A tyrosine stands out from a helix of our target, with an arginine one turn further along and hydrophobic side chains nearby. The protein is the CRISPR-associated endoribonuclease Cas6 from Thermoflavifilum, and we approach it with an 88-residue minibinder. Every structure and binding effect here is a model's prediction, so please take none of them as an experimental result.

Here is the target: MRLQIVIELEQPELPRDYRSGFMSLIKAALEKADGRLFRKMYDKKTLKPFTFSVYFPEMKGINGHHLQVGTRALLNFSTIDPILLAHVYNGLREQKHFPWGSYNRFTVHQIRMLPQVRIKTSTCTFKTLSPFLVNRRQHNLQYLSAEDEGFDEGFKHSIRLLCQHFLGRSCDDMKYEIINSRKMVVFHYDQPMTCNKAVIVIQADAEILNLLYDVGIGVRRSQGFGMVEIIK

And here is the starting binder: MKSSELDIVAVAKKDAEANEIIAKILSIIIKLHDLDPDAKKIDFNFEDSETILFHIRFRYGSTTRRFRRLLRRLLRFLRRHGVDFRIR

Here is the predicted structure of the unmutated complex.
């Protein structure tokens, strides 16, 4: 299930570590809507049932450590959990205005329910809406590009954890192919992280494909990474 | 000005089928809520157990053709799936 949140920005710029601002907005909205669900999500390290992406339709470019983004942001929120979606929706409507430290002020202008998607096939072509992160197996602070040794093992491991946690099943018969990829560096809490933007063909049970569509791929999905769209 | 309240109560096993029904209900309710400019906060109450107790209170004032059509679609869906509801 997906929401698109139309956000107005008081200032036409954001720091390059802008995902932390939208993450703070989502956290504040959820805490306001349901303190018990908020604690369940954030008091312990857990696999989160959501991802998000941010699109800047008026993007101008980069000026030092800041992005010139214009006054409009489209926050896309995606989850497998309809209960989480309901509380995020209510919290964002009630929040309306969100001061983000000295950096900016977010105003929630509109919230749209996006059309529901149900994948019924065993093959899907995904394109990243937000870049995704893959850890090297057993080295959780090393982020790999799609060309790095160990990427396959790390990527499959991340999906296995999602399938076990959300579906209670294995995904050992899953296959994937990266058709096109671009390595990029994203700053998050002032740390540079190697990320991947890609087009990925995945062959798996439809249940697995729908999971990945709903919660995203890779790690740190709840921090604005790994959201995907379907290409045919 | 007249306003109405849709009150939905459902009890189901926590499984993929129940989540799909809840997702559909929420999808339509959020669309209805967006069509009503005077819509108040939707009340959601959920129990985190093997059995989902689901309670939604949705207050609305809209009488537009599009709103009524979508509301009738929701009510037919609720009846088809045996989900209890009341309109006041």
């Amino acid at each position: 299930m997906r929401l698109q949140i139309v956000i107005e920005l008081e200032q036409p710029e954001l720091p390059r570590d802008y995902r932390s601002g939208f993450m703070s907005l989502i956290k504040a909205a959820l805490e306001k809507a349901d303190g018990r669900l908020f604690r369940k999500m954030y008091d312990k390290k857990t696999l989160k049932p959501f991802t998000f992406s941010v699109y800047f339709p008026e993007m101008k470019g980069i000026n030092g450590h800041h992005l010139q983004v214009g006054t409009r942001a489209l926050l896309n929120f995606s989850t497998i959990d309809p209960i989480l979606l309901a509380h995020v929706y209510n919290g964002l409507r009630e929040q309306k205005h969100f001061p983000w430290g000295s950096y900016n002020r977010f105003t929630v202008h509109q919230i749209r329910m996006l059309p529901q998607v149900r994948i019924k096939t065993s093959t899907c072509t995904f394109k990243t809406l937000s870049p995704f992160l893959v850890n090297r197996r057993q080295h959780n602070l090393q982020y790999l590009s799609a060309e790095d040794e160990g990427f396959d093992e790390g990527f499959k491991h991340s999906i296995r954890l999602l399938c076990q946690h959300f579906l209670g099943r294995s995904c050992d018969d899953m296959k994937y192919e990266i058709i096109n990829s671009r390595k990029m560096v994203v700053f998050h809490y002032d740390q540079p992280m190697t990320c991947n933007k890609a087009v990925i063909v995945i062959q798996a049970d439809a249940e697995i494909l729908n999971l990945l569509y709903d919660v995203g791929i890779g790690v740190r999905r709840s921090q604005g990474f790994g959201m995907v769209e379907i290409i045919k | 000005m007249k306003s109405s309240e849709l009150d939905i109560v459902a009890v189901a096993k926590k499984d993929a089928e129940a989540n799909e029904i809840i997702a559909k209900i929420l999808s339509i309710i959020i669309k209805l809520h967006d069509l009503d400019p005077d819509a108040k906060k939707i009340d959601f109450n959920f129990e985190d157990s093997e059995t989902i107790l689901f309670h939604i209170r949705f207050r609305y004032g809209s009488t537009t053709r599009r709103f009524r059509r979508l509301l009738r679609r929701l009510l037919r869906f609720l009846r088809r799936h045996g989900v209890d509801f009341r309109i006041r």

That tyrosine is the target's Tyr89, and the arginine is Arg93. The binder lays its first helix along a surface running from Tyr89 past Met113 and Pro82 to Met1, while its second strand meets the target's Ile83, Ala86 and Asn90. Each round makes replacements in the current lead, the best design so far, and compares the result with it.

We begin with D34A, in the binder's first helix, where Asp34 only grazes the target's Tyr89, Gln110 and Ile111. The replacement is predicted to be tolerated, with no gain. Ala34 hydrogen-bonds to Tyr89 through its backbone, while the binder's Lys41 trades its salt bridge with the target's Glu94 for a hydrogen bond elsewhere. The aspartate seems to contribute little, and the starting design remains the current lead.

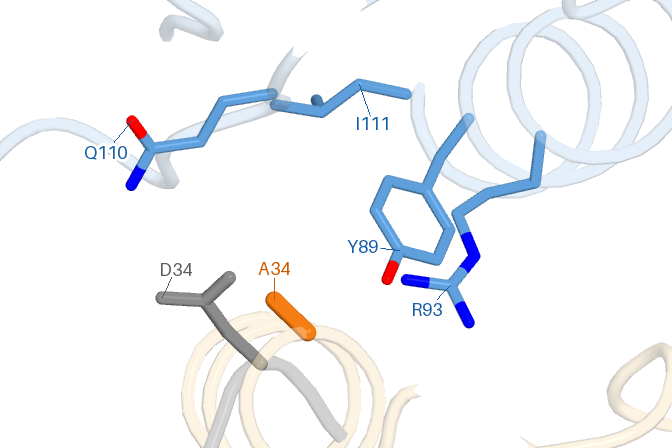
D34A near the target's Tyr89 and Ile111, with the old side chain gray, the new one orange and target residues blue. Only one of the repeated predictions is pictured each time, with dashes for its possible hydrogen bonds; the discussion ignores those that don't recur across predictions.

Round two pairs K41E with I42L on the second strand. Lys41 rests against the target's Asn90 and Glu94, forming that salt bridge, and Ile42 has a backbone hydrogen bond to Asn90. The pair comes out level in the prediction and is not kept. Glu41 finds no lasting partner, and Leu42 leans on Tyr89. Either the lost bonds matter little or the new packing compensates.

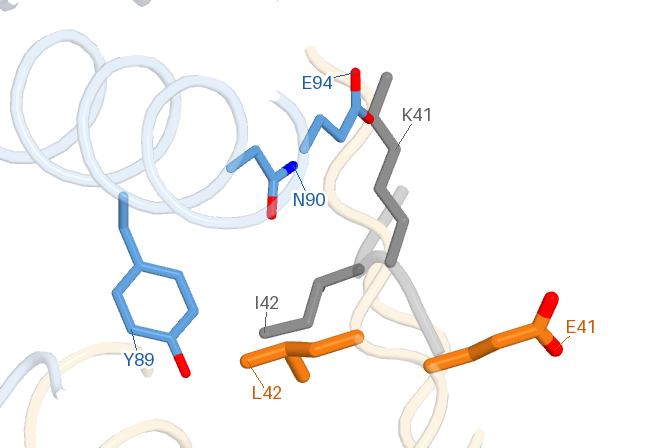
K41E and I42L beside the target's Tyr89, Asn90 and Glu94.

Back on the helix, S27Q replaces a serine lying against the target's Met113 and Gln116. The modelled interface is about as good as before, so the serine stays. Gln27 retains only the Met113 contact, suggesting that a long, flexible side chain fits without adding much.

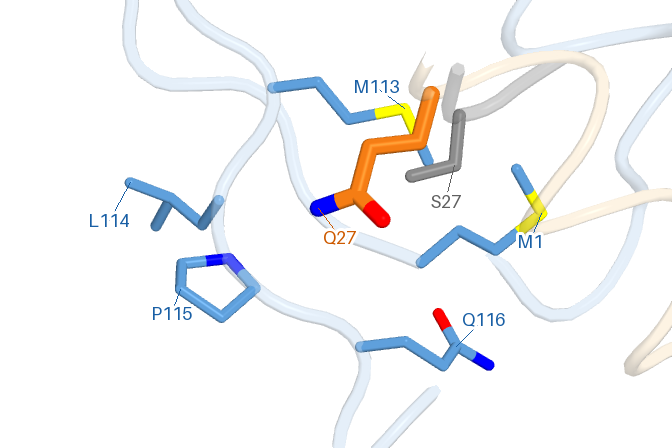
S27Q with the target's Met113 and Gln116.

Next come K24E and L26A together. The binder's Lys24 just brushes the target's Gln116, while Leu26 sits against Pro82 and Ala86. The predicted effect is strongly negative, and both are dropped. The binder no longer has a reliable placement on the target. Losing the leucine's hydrophobic bulk is a plausible cause, but this round cannot separate that from the charge reversal.

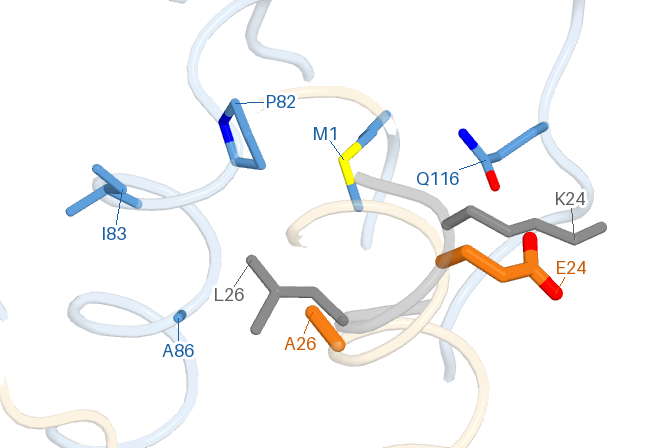
K24E and L26A near the target's Pro82, Ala86 and Gln116.

In round five, A23E changes the helix alanine that touches the target's Met1. The prediction hardly moves, and we keep the alanine. Glu23 still touches Met1 but forms no salt bridge, so there appears to be room here, with no reward for this charge.

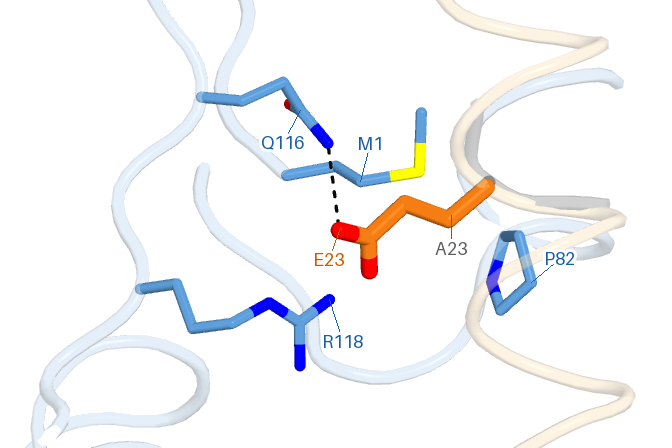
A23E beside the target's Met1, Gln116 and Arg118.

K24T returns to the lysine at the fringe of the target's Gln116. This design finishes even with the current lead in the prediction and is set aside. Thr24 is just as peripheral, although the binder's Phe46 picks up the target's Ala86. Evidently the lysine itself is dispensable.

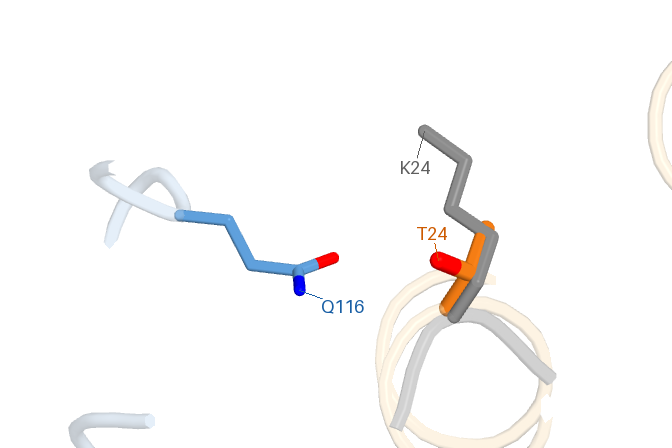
K24T next to the target's Gln116.

Now take L26Q, at the leucine covering the target's Pro82 and Ala86. It comes out far behind in the prediction and is discarded. Once again, no dependable binding arrangement emerges. Glutamine is roughly leucine's size but polar, and burying an amide without partners is costly. Together with round four, this suggests that position 26 needs a substantial hydrophobic side chain.

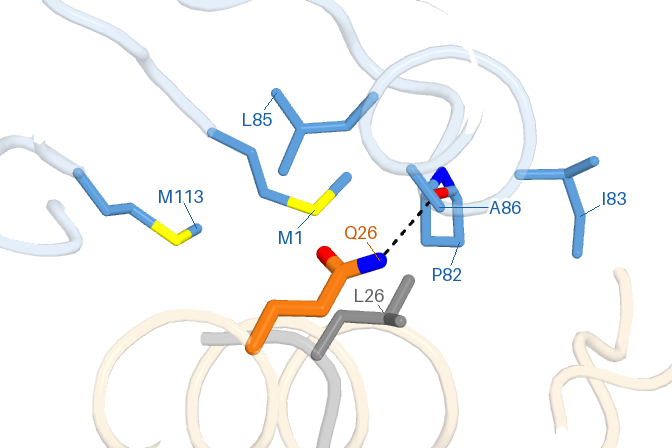
L26Q facing the target's Pro82, Leu85 and Ala86.

One helical turn earlier, I22M alters another residue resting on the target's Pro82. The predicted effect is neutral, and isoleucine stays. Met22 reaches Ile83 as well as Pro82, and the binder's Phe46 gains the target's His87. Either hydrophobic residue seems adequate, and extra contacts need not mean a better design.

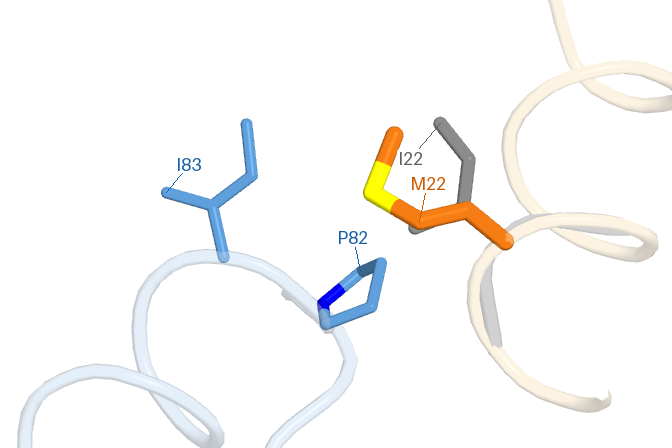
I22M against the target's Pro82 and Ile83.

Round nine is D34N, revisiting the aspartate that skims the target's Tyr89, Gln110 and Ile111. The modelled interface improves, and this becomes the current lead. Asn34 hydrogen-bonds to Tyr89, Arg93 and the backbone of Ile111, and the binder's His33 gains a hydrogen bond to Arg93. Since alanine brought no benefit, removing the charge is probably not the whole story. An amide can donate hydrogen bonds as well as accept them, which neither alanine's methyl nor a carboxylate can do.

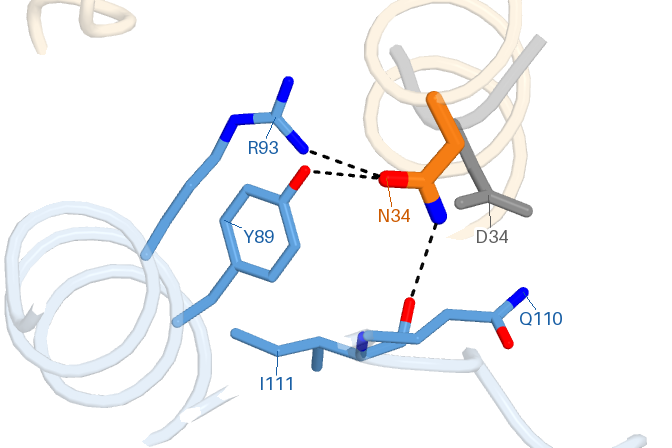
D34N among the target's Tyr89, Arg93 and Ile111.

On the second strand, F46V replaces the phenylalanine lying on the target's Ile83. The result falls behind in the prediction, so Phe46 is retained. Valine scarcely reaches Ile83. Although the binder's Ile42 gains Tyr89, His33 and Asn34 both lose their hydrogen bonds to the target's Arg93. The large ring may help seat the binder, with consequences well beyond its own neighbors.

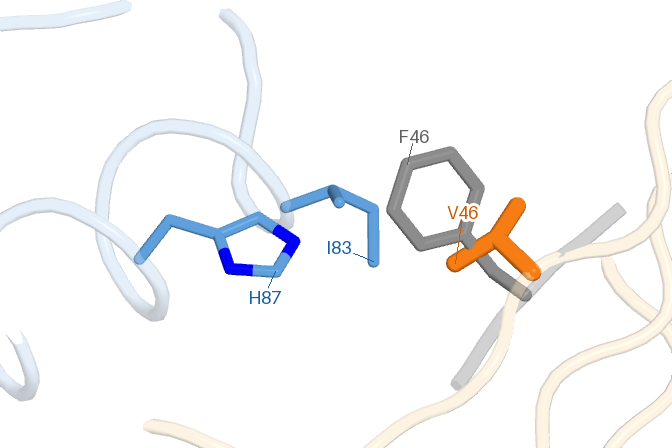
F46V near the target's Ile83 and His87.

With A23V we return to the alanine against the target's Met1. This replacement is predicted to be advantageous and joins Asn34 in the current lead. Val23 holds on to Met1 and adds Gln116. A compact hydrophobic branch probably fills this space better than either a lone methyl or the long, charged glutamate.

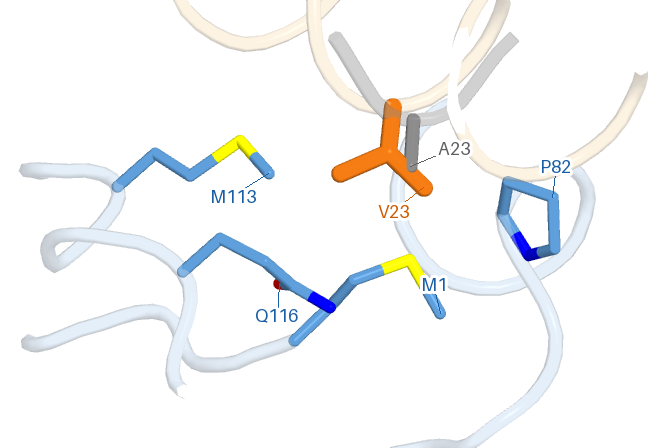
A23V between the target's Met1 and Gln116.

Round twelve combines I30F and H33D in the helix. Ile30 contacts the target's Tyr89 and Met113, and His33 lies against Tyr89 and Arg93, hydrogen-bonding to both. The pair comes out far ahead in the prediction, and both enter the current lead.

Phe30 keeps the isoleucine's partners and extends to the target's Leu3. Asp33 stays against Tyr89 and Arg93, hydrogen-bonding to the tyrosine and forming a salt bridge with the arginine. The binder also shifts: its Phe44 gains Tyr89 and Arg93, and its Ile42 backbone bonds to Arg93, while Asn34 lets go of that arginine and Ser27 loosens from Met113. Fuller hydrophobic packing and charge pairing are both reasonable explanations, but we cannot divide the credit.

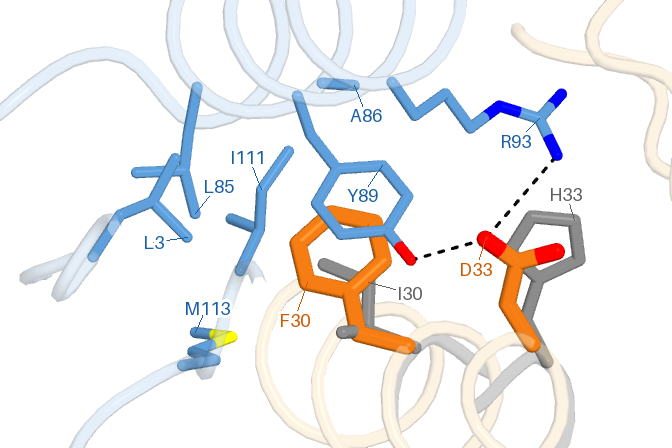
I30F and H33D with the target's Leu3, Tyr89, Arg93 and Met113.

N45H concerns a second-strand asparagine with no persistent target contact. It makes no real difference to the prediction and is not adopted. His45 also stays clear of the target. Side chains alternate sides along a strand, so this one probably points away, between the binder's contacting Phe44 and Phe46.

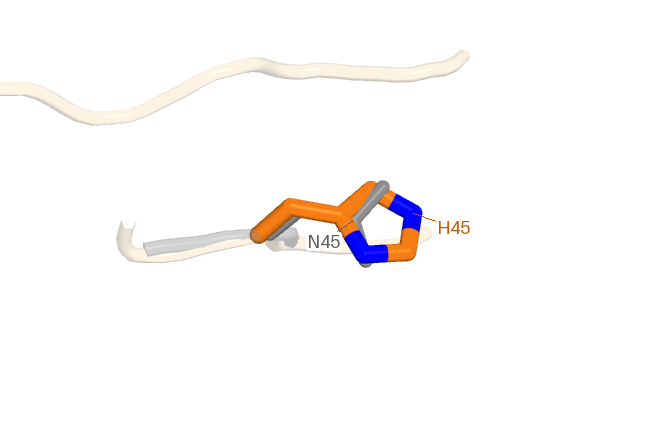
N45H, with no target residue close enough to be drawn.

Then comes S27V, at a serine that now only lightly touches the target's Met113. The modelled interface deteriorates sharply, and the serine is kept. Val27 does settle against Met113, while the binder's Phe46 loses the target's Asn90, but those contacts hardly explain so large a drop. Glutamine was tolerated in the earlier design, so size alone is an unlikely cause. Branching close to the backbone may fit poorly in the shifted arrangement.

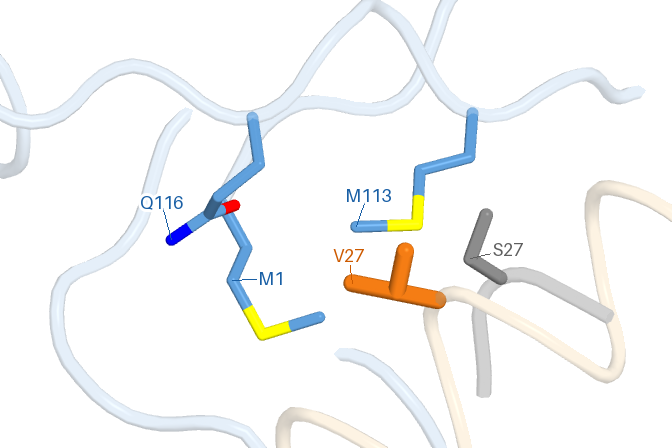
S27V beside the target's Met113 and Gln116.

G61D changes a glycine in a binder loop that makes no sustained contact with the target. It is predicted to be very damaging and is left out. Asp61 makes none either, yet the binder moves. Its Asp33 and Phe44 stop packing against the target's Tyr89, and its backbone bond to Arg93 passes from Ile42 to Lys40. Glycine permits backbone angles that other residues resist, so the effect may travel through the binder's own fold.

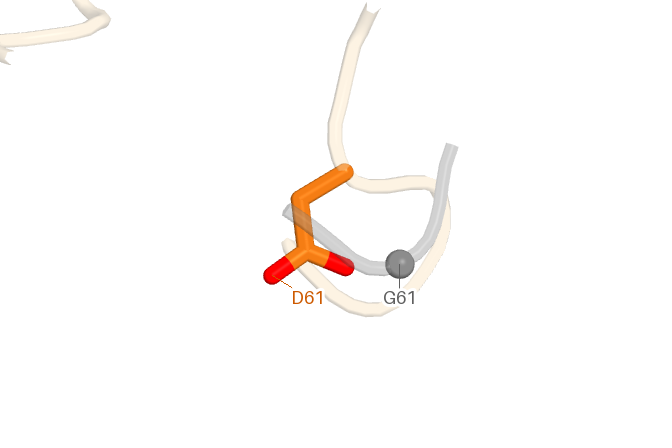
G61D, with the old binder overlaid on the new pose and no target residue near enough to be drawn.

In round sixteen, I42L appears alone, at a strand residue whose backbone now bonds to the target's Arg93. The predicted effect is negative, so Ile42 remains. Leu42 moves onto Tyr89 and Arg93, and its backbone bond goes to Asn90. The binder's Phe44 loses both Tyr89 and Arg93, as though the leucine had displaced it. That could explain why the replacement was tolerated alongside K41E, before Phe44 had those contacts to lose.

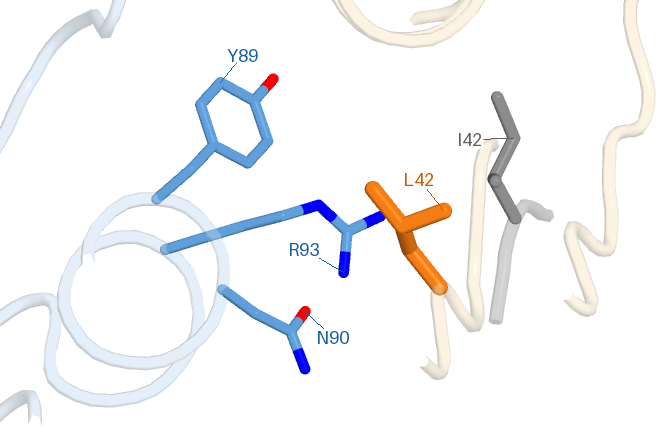
I42L with the target's Tyr89, Asn90 and Arg93.

D33F replaces the helix aspartate that hydrogen-bonds to the target's Tyr89 and pairs with Arg93. This design lands well behind the current lead in the prediction, by a large margin, and is not kept. Phe33 makes only glancing contact with Tyr89 and Ile111, both polar bonds vanish, and the binder's Phe44 loses Arg93. The spot appears to call for a polar partner, a role that histidine and aspartate can fill and phenylalanine cannot.

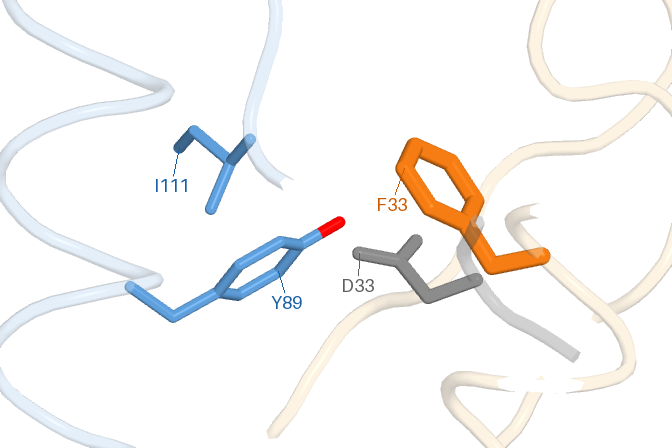
D33F near the target's Tyr89 and Ile111, with the old binder overlaid on the new pose.

The best design overall is therefore the one from round twelve, carrying A23V, I30F, H33D and D34N. It comes out far ahead of the start in the prediction, with a confidently modelled interface.

Its sequence is: MKSSELDIVAVAKKDAEANEIIVKILSIIFKLDNLDPDAKKIDFNFEDSETILFHIRFRYGSTTRRFRRLLRRLLRFLRRHGVDFRIR

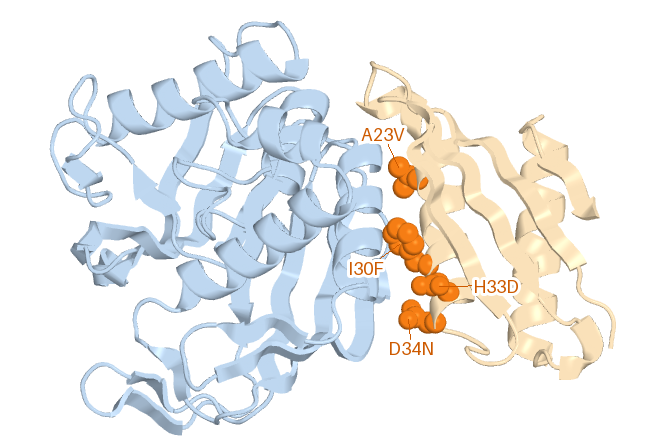
The whole final complex, with the target pale blue, the binder pale orange and side chains that differ from the start as orange spheres.

So what does this target want? The predictions favor a binder helix with a hydrophobic stripe: isoleucine or methionine at 22 and leucine at 26 over the target's Pro82, valine at 23 against Met1 and Gln116, and phenylalanine at 30 across Leu3, Tyr89 and Met113. They favor polar residues where the stripe ends, with aspartate at 33 engaging Tyr89 and Arg93 and asparagine at 34 bonding to the Ile111 backbone, remembering that Phe30 and Asp33 were only introduced together. On the binder's strand, they favor Ile42 with its backbone bond to Arg93, and the rings of Phe44 and Phe46 along the target helix. The binder's Glu20 also pairs with the target's Arg118, though no round tests it.

Binder positions 24 and 45 look more forgiving. The predictions argue against a polar or small residue at 26, valine at 27 or 46, phenylalanine at 33, leucine at 42 in the final arrangement, and aspartate in place of the loop's Gly61.